Design review of an antibody Fv against an ABM domain-containing protein

The starting design is a 223-residue antibody Fv that sits across helices and adjoining loops of an ABM domain-containing protein from Actinomycetes. All structures and binding outcomes here are predictions, with no experimental measurements behind them.

Target sequence: MILEHAILPVRSGSEPDFEAAFAKARPLVADQPGCRSVSLSRSIESPNLYLLLIEWDSVEAHTDGFRMSREYESWKTLLHHFYNPFPVVEHFTSVVAR

Starting design: VH: QVQLQESGPGLVKPSETLSLTCTVSGFPVDDNIWHWVRQAPGKGLEWLGVILLDGLTFYNTPFTSRLTISVDTSKNQFSLKLSSVTAADTAVYYCARQKSKALGHWGQGTLVTVSS VL: EIVLTQSPDFQSVTPKEKVTITCRASQSVLIFLHWYQQKPDQSPKLLIKHATTLESGIPSRFSGSGSGTDFTLTINSLEAEDAATYYCQQNRGKPDTFGQGTKLEIK

Modelled complex:
């Protein structure tokens, strides 16, 4: 189990449009082999920041599977133009189980 | 229950455009990923192309200049147009729905014959 | 383009036998390899997705194995209704491709 983490800095004023685009895009990653869950949360302190958390079976399911797919091309088209600056994507392993 | 139904002319003249429609029930057409696949008589399956949620399309290499896949949300349909057809385009044409990257739902198929 | 080569092209089989069909990819497709069954004059039906995952409603006598370039579809106890043509399909590489098919007939 690998956790993908990204803080998404969405252009101020485009948050409703971003949330709508994300709802449309979510199946592109959620239906990928090795994707276990997808969540998006909005920061209370900084309302233009979003927390993206995706659980994967492995880093390779994300990087070699999804990132190399046709679905990722559509994901980029739908979402990437919202970001300023472009987010840092990192992967984590569990230290304390829930 | 998801159902897919191909429709269109069964006979098309060489050099003309083959035009097919897939009517979808059970799912919104703009909320899914749709493929076209064909099978020439006595031959194997040949992938033609796909249209994604945002309208982005990918076509098999031999068809990139001739193939158009599109969606009509008002009729809950998606379609195929293949221009400049020859006898080599005679086949059964299938529409299919992608789920979890596999083709889990298929139409019944429609035979299109290209002949003078 | 990733070529999928199935083996054998044709097999005459007896009910209750174990049958194996192979699919070899010219490049790695990871687990993005799927198996379909097509009976005469019918549409293809998804059997196995992602190399090993049985599609809902498919009998447990069907199983898939492999990853990368070498894949196998197994029918553990063949039934008469399993007479069909079987196709592998990959969608890791662009474009999607199908194997040439394997026809099973009942003796």
């Amino acid at each position: 189990m690998i956790l993908e983490h990204a803080i998404l800095p969405v252009r101020s004023g485009s948050e409703p449009d971003f949330e709508a685009a994300f709802a449309k895009a979510r199946p592109l990653v959620a239906d990928q082999p090795g994707c276990r869950s997808v969540s998006l949360s909005r920061s209370i302190e900084s309302p233009n920041l979003y927390l993206l958390l995706i659980e994967w079976d492995s880093v390779e399911a994300h990087t070699d599977g999804f990132r190399m797919s046709r679905e990722y091309e559509s994901w980029k088209t739908l979402l990437h133009h919202f970001y300023n600056p472009f987010p840092v994507v990192e992967h984590f392993t569990s230290v304390v189980a829930r | 229950q998801v159902q897919l139904q191909e429709s269109g002319p069964g006979l098309v003249k060489p050099s003309e455009t083959l035009s097919l429609t897939c009517t979808v029930s059970g799912f919104p057409v703009d909320d899914n990923i749709w493929h076209w696949v064909r099978q020439a008589p006595g031959k194997g399956l040949e992938w033609l192309g796909v249209i994604l949620l945002d309208g982005l399309t990918f076509y098999n290499t031999p068809f990139t200049s001739r193939l158009t896949i599109s969606v009509d949300t008002s009729k809950n349909q998606f379609s195929l147009k293949l221009s400049s057809v020859t006898a080599a385009d005679t086949a059964v044409y299938y529409c299919a729905r992608q789920k979890s990257k596999a083709l889990g739902h298929w139409g019944q198929g429609t035979l299109v014959t290209v002949s003078s | 383009e990733i070529v999928l080569t199935q083996s054998p092209d044709f097999q005459s089989v007896t009910p209750k036998e174990k049958v194996t069909i192979t699919c070899r990819a010219s490049q790695s497709v990871l687990i993005f390899l799927h198996w379909y069954q097509q009976k005469p004059d019918q549409s293809p039906k998804l059997l196995i997705k992602h190399a090993t995952t049985l599609e809902s409603g498919i009998p447990s006598r069907f199983s898939g194995s492999g990853s990368g370039t070498d894949f196998t579809l197994t029918i553990n106890s063949l039934e008469a209704e399993d007479a069909a043509t079987y196709y592998c399909q990959q969608n890791r590489g662009k474009p999607d491709t199908f194997g040439q098919g394997t026809k099973l007939e009942i003796k």

Numbering is sequential along each chain, and binder residues are always marked heavy or light. Heavy V50, L52 and F58 gather around target R70, which forms a salt bridge with light D96. Next door, target E71 pairs with heavy K101 and hydrogen-bonds to heavy Q98. Light F32, light H50 and heavy K101 meet target P33, while heavy D54 hydrogen-bonds to target S74. Each round mutates the parent sequence, meaning the best design so far, and is compared with it.

1. With heavy D30->I / heavy S100->R / light L30->F, predicted binding is about unchanged. In CDR-H3, the arginine hydrogen-bonds to the backbone of target A30 and Q32, and in CDR-L1 the phenylalanine spreads from target D64 onto E60, A61 and G65. The CDR-H1 mutation gives up a backbone hydrogen bond to target K24. Gains and losses may cancel, and the parent sequence stays.

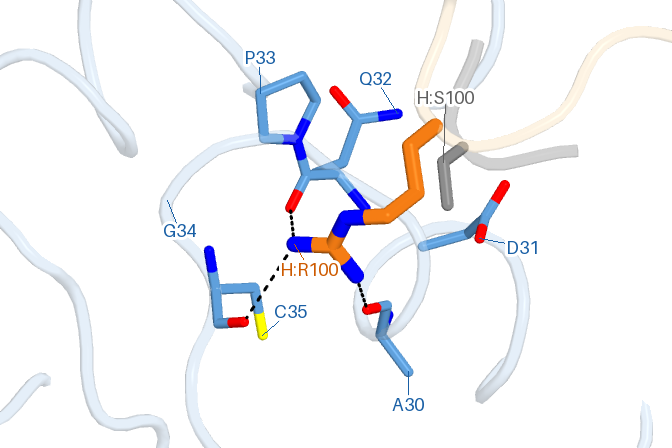
Heavy S100->R beside target A30 through C35, with the old side chain gray, the new one orange and target residues blue. Throughout, dashed lines are the polar contacts of just the one model drawn; some don't hold up in repeat predictions, and the text doesn't count them.

2. Heavy F58->Y / light D96->N is predicted to bind far more weakly. The CDR-H2 phenylalanine of the parent sequence rests against target R70 and E73, and its CDR-L3 aspartate pairs with R70. The mutant cannot be placed reliably, so its contacts are unknown. Losing the charge opposite R70 is a plausible cause, though the added hydroxyl is not tested separately.

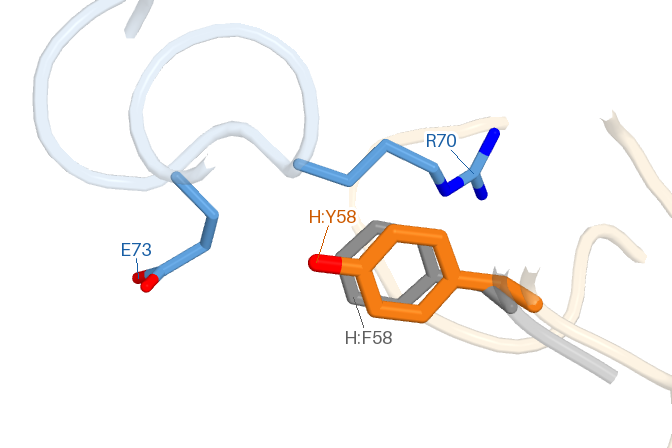
Heavy F58->Y with target R70 and E73.

3. Heavy D31->E / heavy D54->N makes little difference to predicted binding. The CDR-H2 asparagine keeps the hydrogen bond to target S74 and the contact with L78, and adds T77, suggesting that a neutral polar group serves here. Heavy position 31, in CDR-H1, has no lasting contact in either form. Neither mutation is kept.

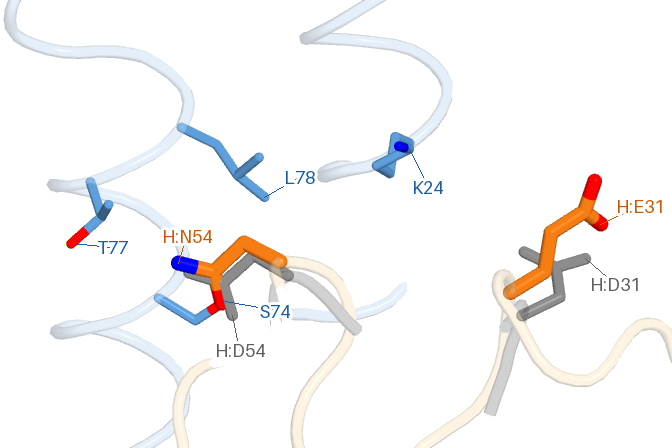
Heavy D54->N / heavy D31->E with target K24, S74, T77 and L78.

4. The single mutant light F32->I is predicted to bind more tightly. The CDR-L1 ring touches target P33 and G65, whereas isoleucine keeps only P33. Light I31 now also reaches P33, and heavy K101 lies against target E71. The smaller hydrophobic side chain may let its neighbours settle closer. This becomes the parent sequence.

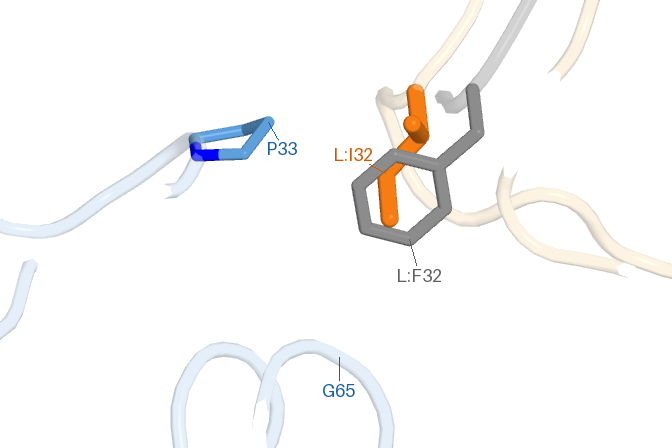
Light F32->I with target P33 and G65.

5. Carrying heavy L56->S / heavy F58->Q / light I31->T, the Fv is predicted to bind more weakly. Both CDR-H2 positions lose target E73, although the glutamine still meets R70, and the CDR-L1 threonine only grazes target P33. Three hydrophobic side chains turn polar together, so lost packing is a likely explanation that cannot be assigned to any one.

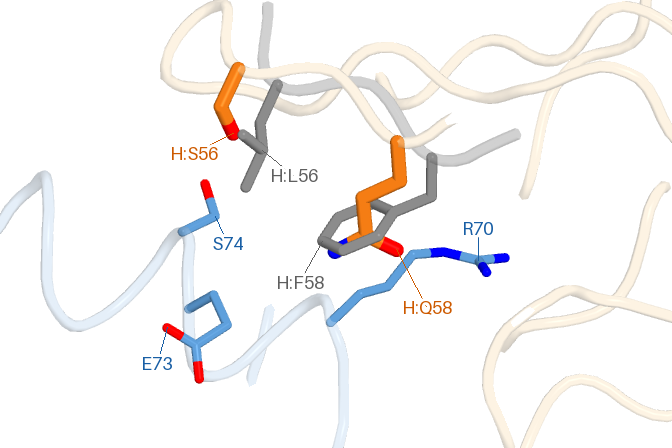
Heavy F58->Q / heavy L56->S with target R70, E73 and S74.

6. Light L30->G / light D96->Y gives a design predicted to bind far more weakly. Glycine removes the CDR-L1 side chain that leans on target D64, and tyrosine removes the CDR-L3 charge that pairs with target R70. No dependable binding arrangement emerges. As in round 2, suspicion falls on the missing salt bridge, but a second mutation again clouds the reading.

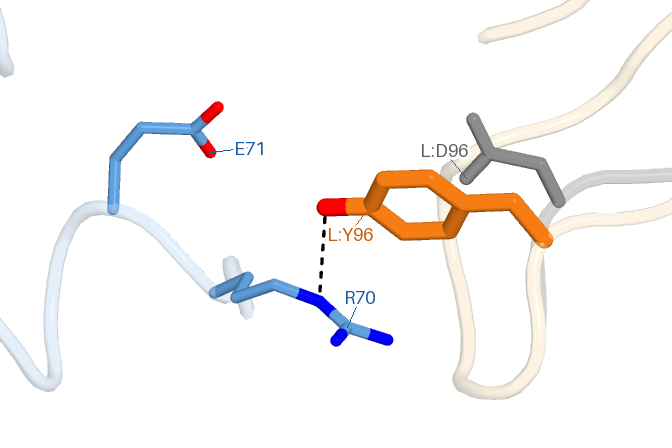
Light D96->Y with target R70 and E71.

7. The pair light I31->V / light P95->L is predicted to bind more tightly. The shorter CDR-L1 valine retains only a faint contact with target P33, and the CDR-L3 leucine just brushes R70, where proline has no stable contact. Nearby, however, the backbones of light G93 and K94 gain hydrogen bonds to target R70, and light K94 meets target E73. Removing proline may free the loop to fit. Both mutations are carried forward.

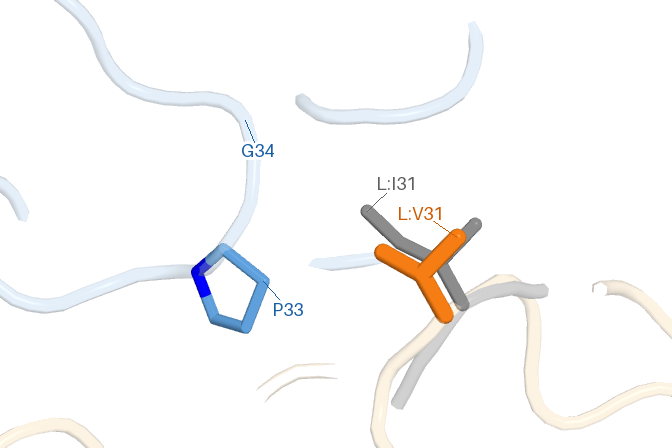
Light I31->V with target P33 and G34.

8. After heavy H35->W / heavy K101->F, the design is predicted to bind far more weakly. The CDR-H3 phenylalanine covers target D31, Q32, P33, S69 and E71 but cannot replace the salt bridge to E71. The CDR-H1 tryptophan, like histidine, hardly reaches target R70. Hydrogen bonds from heavy Q98 to target R70 and light R92 to target D64 also disappear. Lost charge and added bulk could both contribute.

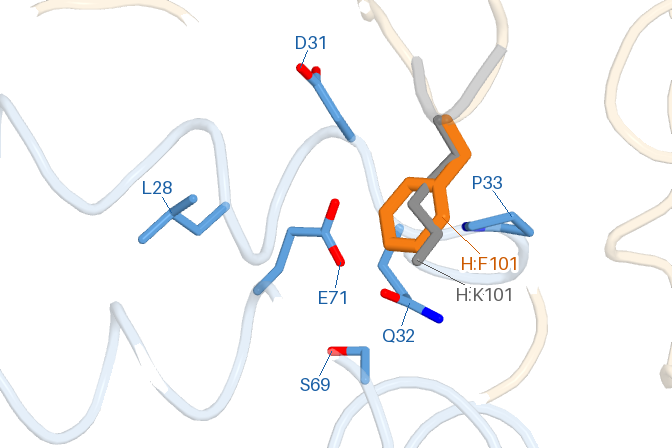
Heavy K101->F with target L28, D31, Q32, P33, S69 and E71.

9. Heavy K101->R alone is predicted to bind more weakly. Arginine preserves the CDR-H3 contacts with target P33 and E71, including the salt bridge, and adds a hydrogen bond to Q32. The contacts do not explain the decline. Perhaps the broad guanidinium group fits less comfortably than lysine's compact tip.

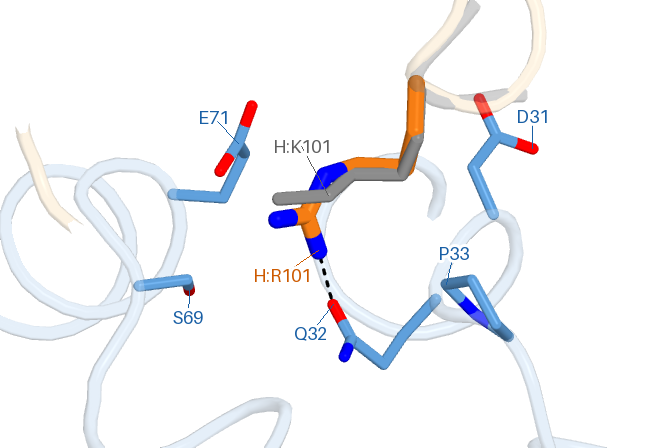
Heavy K101->R with target D31, Q32, P33, S69 and E71.

10. The combination heavy K101->R / heavy A102->N is predicted to bind more weakly. Arginine keeps the pairing with target E71 and adds hydrogen bonds to Q32, S69 and the G65 backbone, while its CDR-H3 neighbour has no persistent contact before or after. Light R92 and G93 lose their hydrogen bonds to the backbone of target D64 and R70, respectively, so the local gains may come at the light chain's expense.

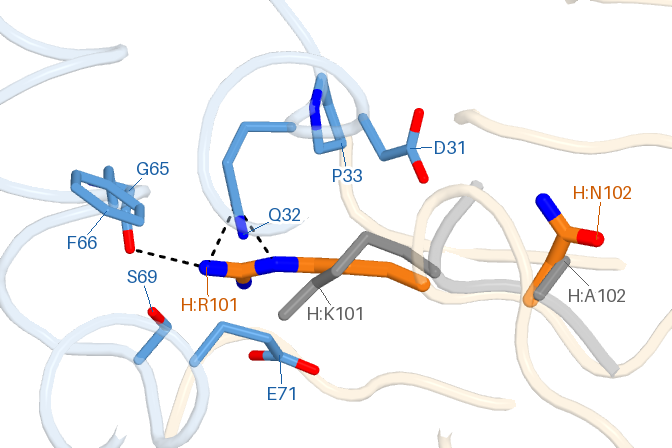
Heavy K101->R / heavy A102->N with target residues including Q32, P33, G65, S69 and E71.

11. With heavy K101->P / light N91->P, the Fv is predicted to bind far more weakly. The CDR-H3 proline sits against target D31, Q32 and P33, abandoning the salt bridge to E71. Light position 91, in CDR-L3, remains at the fringe of target R70. Beyond the lost charge, proline restricts the backbone and could distort either loop.

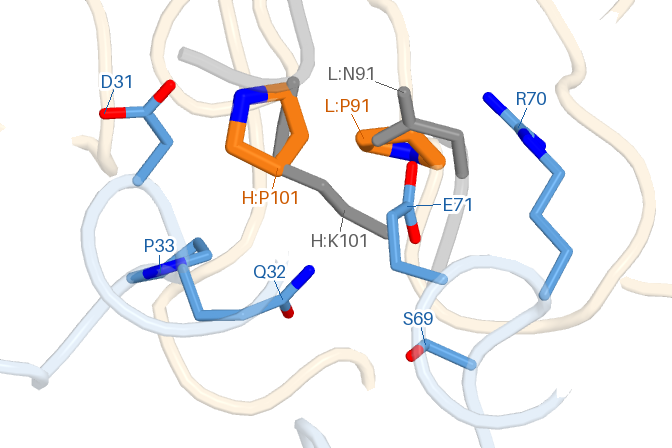
Heavy K101->P / light N91->P with target D31, Q32, P33, S69, R70 and E71.

12. Light L30->I / light G93->A / light K94->M is predicted to bind more weakly. The CDR-L1 isoleucine still meets target D64. In CDR-L3, alanine loses glycine's backbone hydrogen bond with target R70. Methionine lies along target S69, R70 and E73 but cannot form lysine's salt bridge to E73. Either polar loss could matter.

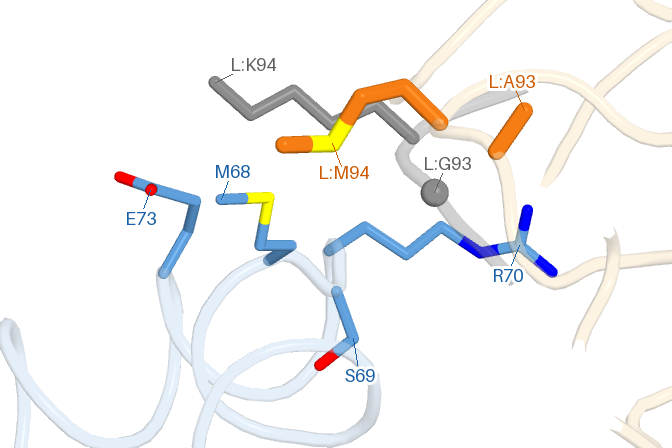
Light K94->M / light G93->A with target M68, S69, R70 and E73.

13. Heavy D31->E / light N91->L / light G93->L yields a design predicted to bind more tightly. The CDR-H1 position loses a marginal contact with target K24. Both CDR-L3 leucines only skim the target around R70, and the backbone hydrogen bond of light G93 is gone. The benefit may be indirect: light K94 gains a hydrogen bond to the target M68 backbone and contact with S69, while heavy K99 settles against target D31. All three mutations enter the parent sequence, their separate contributions unknown.

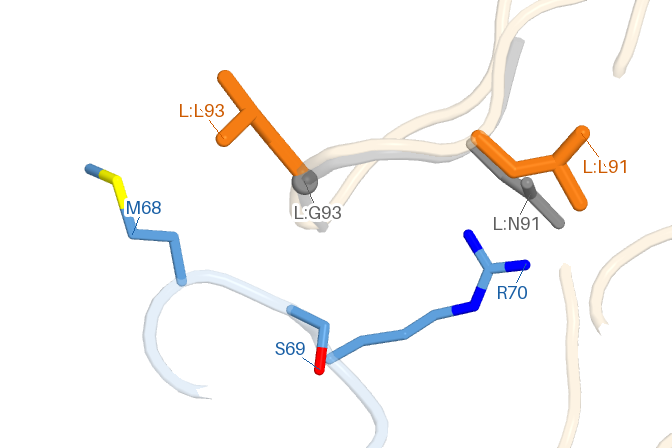
Light G93->L / light N91->L with target M68, S69 and R70.

14. The heavy V50->E mutant is predicted to bind more weakly. Like valine, the CDR-H2 glutamate touches target R70, and it adds a salt bridge, but it also brings negative charge close to target E71. Heavy L52 loses its packing against R70, and heavy Q98 and light K94 lose hydrogen bonds to it. Repulsion and a disturbed network probably outweigh the new pairing.

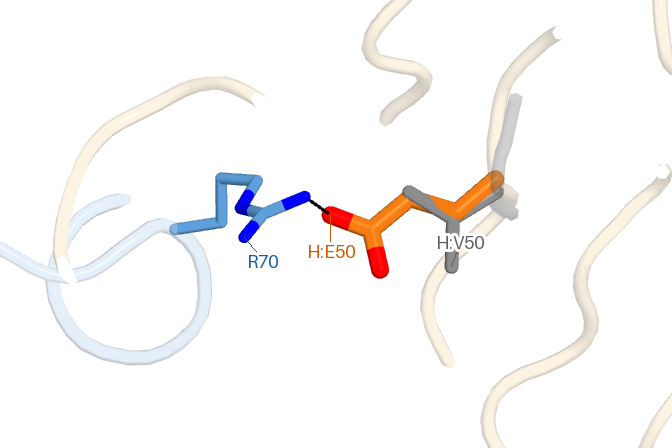
Heavy V50->E with target R70.

15. With heavy L56->W, the design is predicted to bind more weakly. This CDR-H2 position trades leucine's contact with target E73 for one with T77, a helical turn away. The indole may be too large to lie where leucine does.

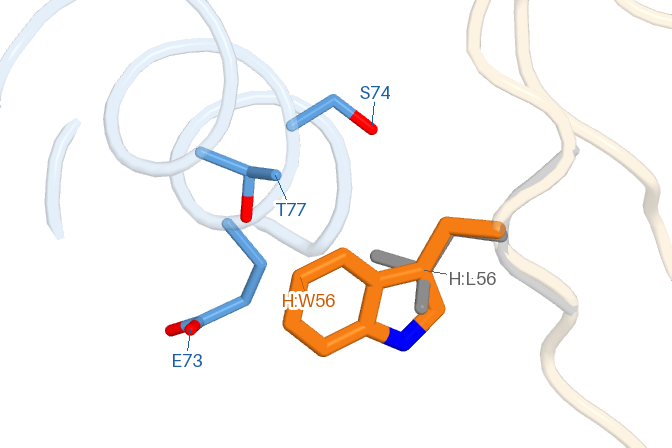
Heavy L56->W with target E73, S74 and T77.

16. Heavy K99->G / heavy K101->R, both in CDR-H3, is predicted to bind more weakly. Glycine forfeits the packing and salt bridge with target D31 and may loosen the loop. Arginine keeps target P33 and E71 and adds a hydrogen bond to Q32. Given round 9, the decline cannot be laid on glycine alone.

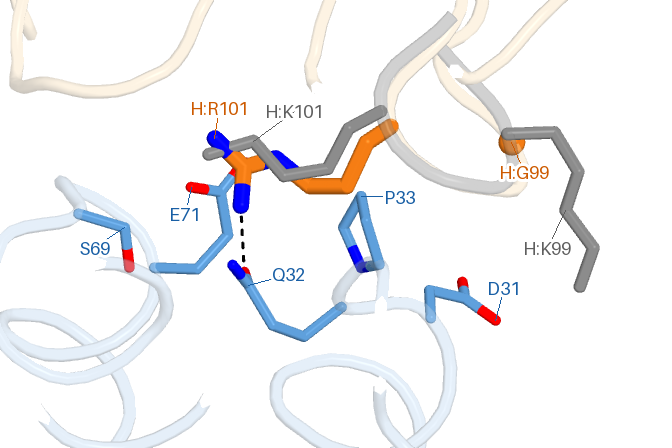
Heavy K101->R / heavy K99->G with target D31, Q32, P33, S69 and E71.

17. Made alone on the current parent sequence, heavy K101->R is predicted to bind more weakly. The salt bridge to target E71 again survives, and the hydrogen bond to Q32 again appears. The contacts offer no clear cause, but the preference for lysine now holds in two backgrounds.

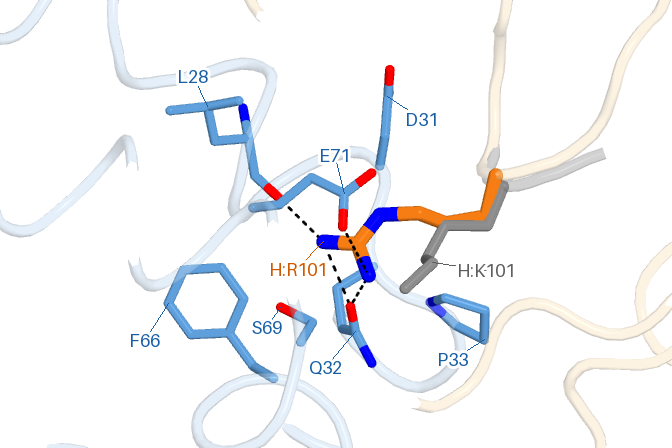
Heavy K101->R with target L28, D31, Q32, P33, F66, S69 and E71.

18. Heavy F58->R leaves predicted binding about level. The CDR-H2 arginine still lies against target R70, but neither it nor heavy L56 retains contact with target E73. Guanidinium groups can stack despite their like charges, which might explain why the ring is replaceable. The parent sequence is retained.

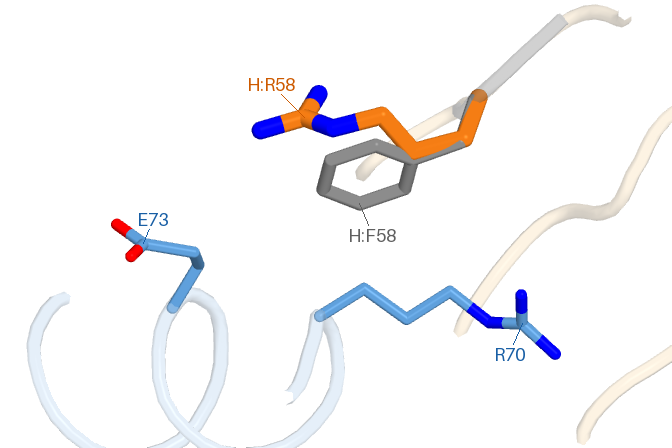
Heavy F58->R with target R70 and E73.

The best design overall comes from round 13 and carries heavy D31->E / light I31->V / light F32->I / light N91->L / light G93->L / light P95->L. It is predicted to bind far more tightly than the starting design, and its interface is modelled with confidence.

Final design: VH: QVQLQESGPGLVKPSETLSLTCTVSGFPVDENIWHWVRQAPGKGLEWLGVILLDGLTFYNTPFTSRLTISVDTSKNQFSLKLSSVTAADTAVYYCARQKSKALGHWGQGTLVTVSS VL: EIVLTQSPDFQSVTPKEKVTITCRASQSVLVILHWYQQKPDQSPKLLIKHATTLESGIPSRFSGSGSGTDFTLTINSLEAEDAATYYCQQLRLKLDTFGQGTKLEIK

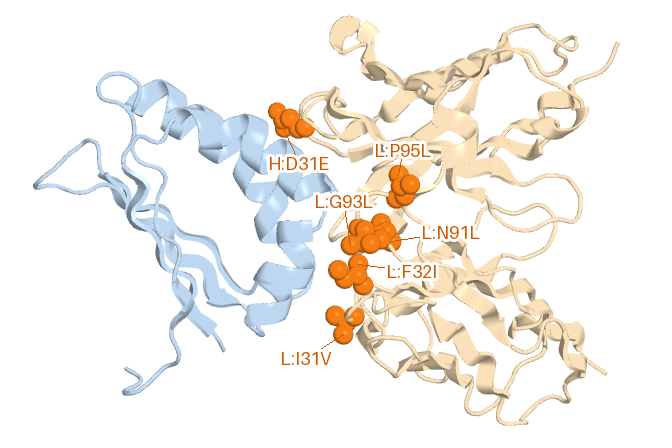
The whole final complex, with the target pale blue, the binder pale orange and side chains that differ from the start as orange spheres.

Against this target, the predictions favor a binder that matches the adjacent charges of target R70 and E71 with an aspartate at light 96 and a lysine at heavy 101, while heavy Q98 hydrogen-bonds to both target residues. The case for lysine includes single mutations, whereas the case for aspartate rests on paired ones. Light K94 and heavy K99 add positive partners for target E73 and D31, though neither is tested alone.

Around these charges, the predictions favor modest hydrophobic side chains: isoleucine at light 32 against target P33, valine at heavy 50 against R70 and leucine at heavy 56 against E73. Leucines at light 91, 93 and 95 accompany a fuller fit of light K94 along the target. Heavy 54 appears to accept either aspartate or asparagine opposite target S74, and heavy 58 takes phenylalanine or arginine.

The predictions argue against removing the charged partners, replacing heavy K101 even with arginine, placing an acid at heavy 50 near target E71, or using large aromatics at light 32 and heavy 56. Extra contacts at a mutated residue are a poor guide here, since every predicted improvement comes with new contacts made by other residues.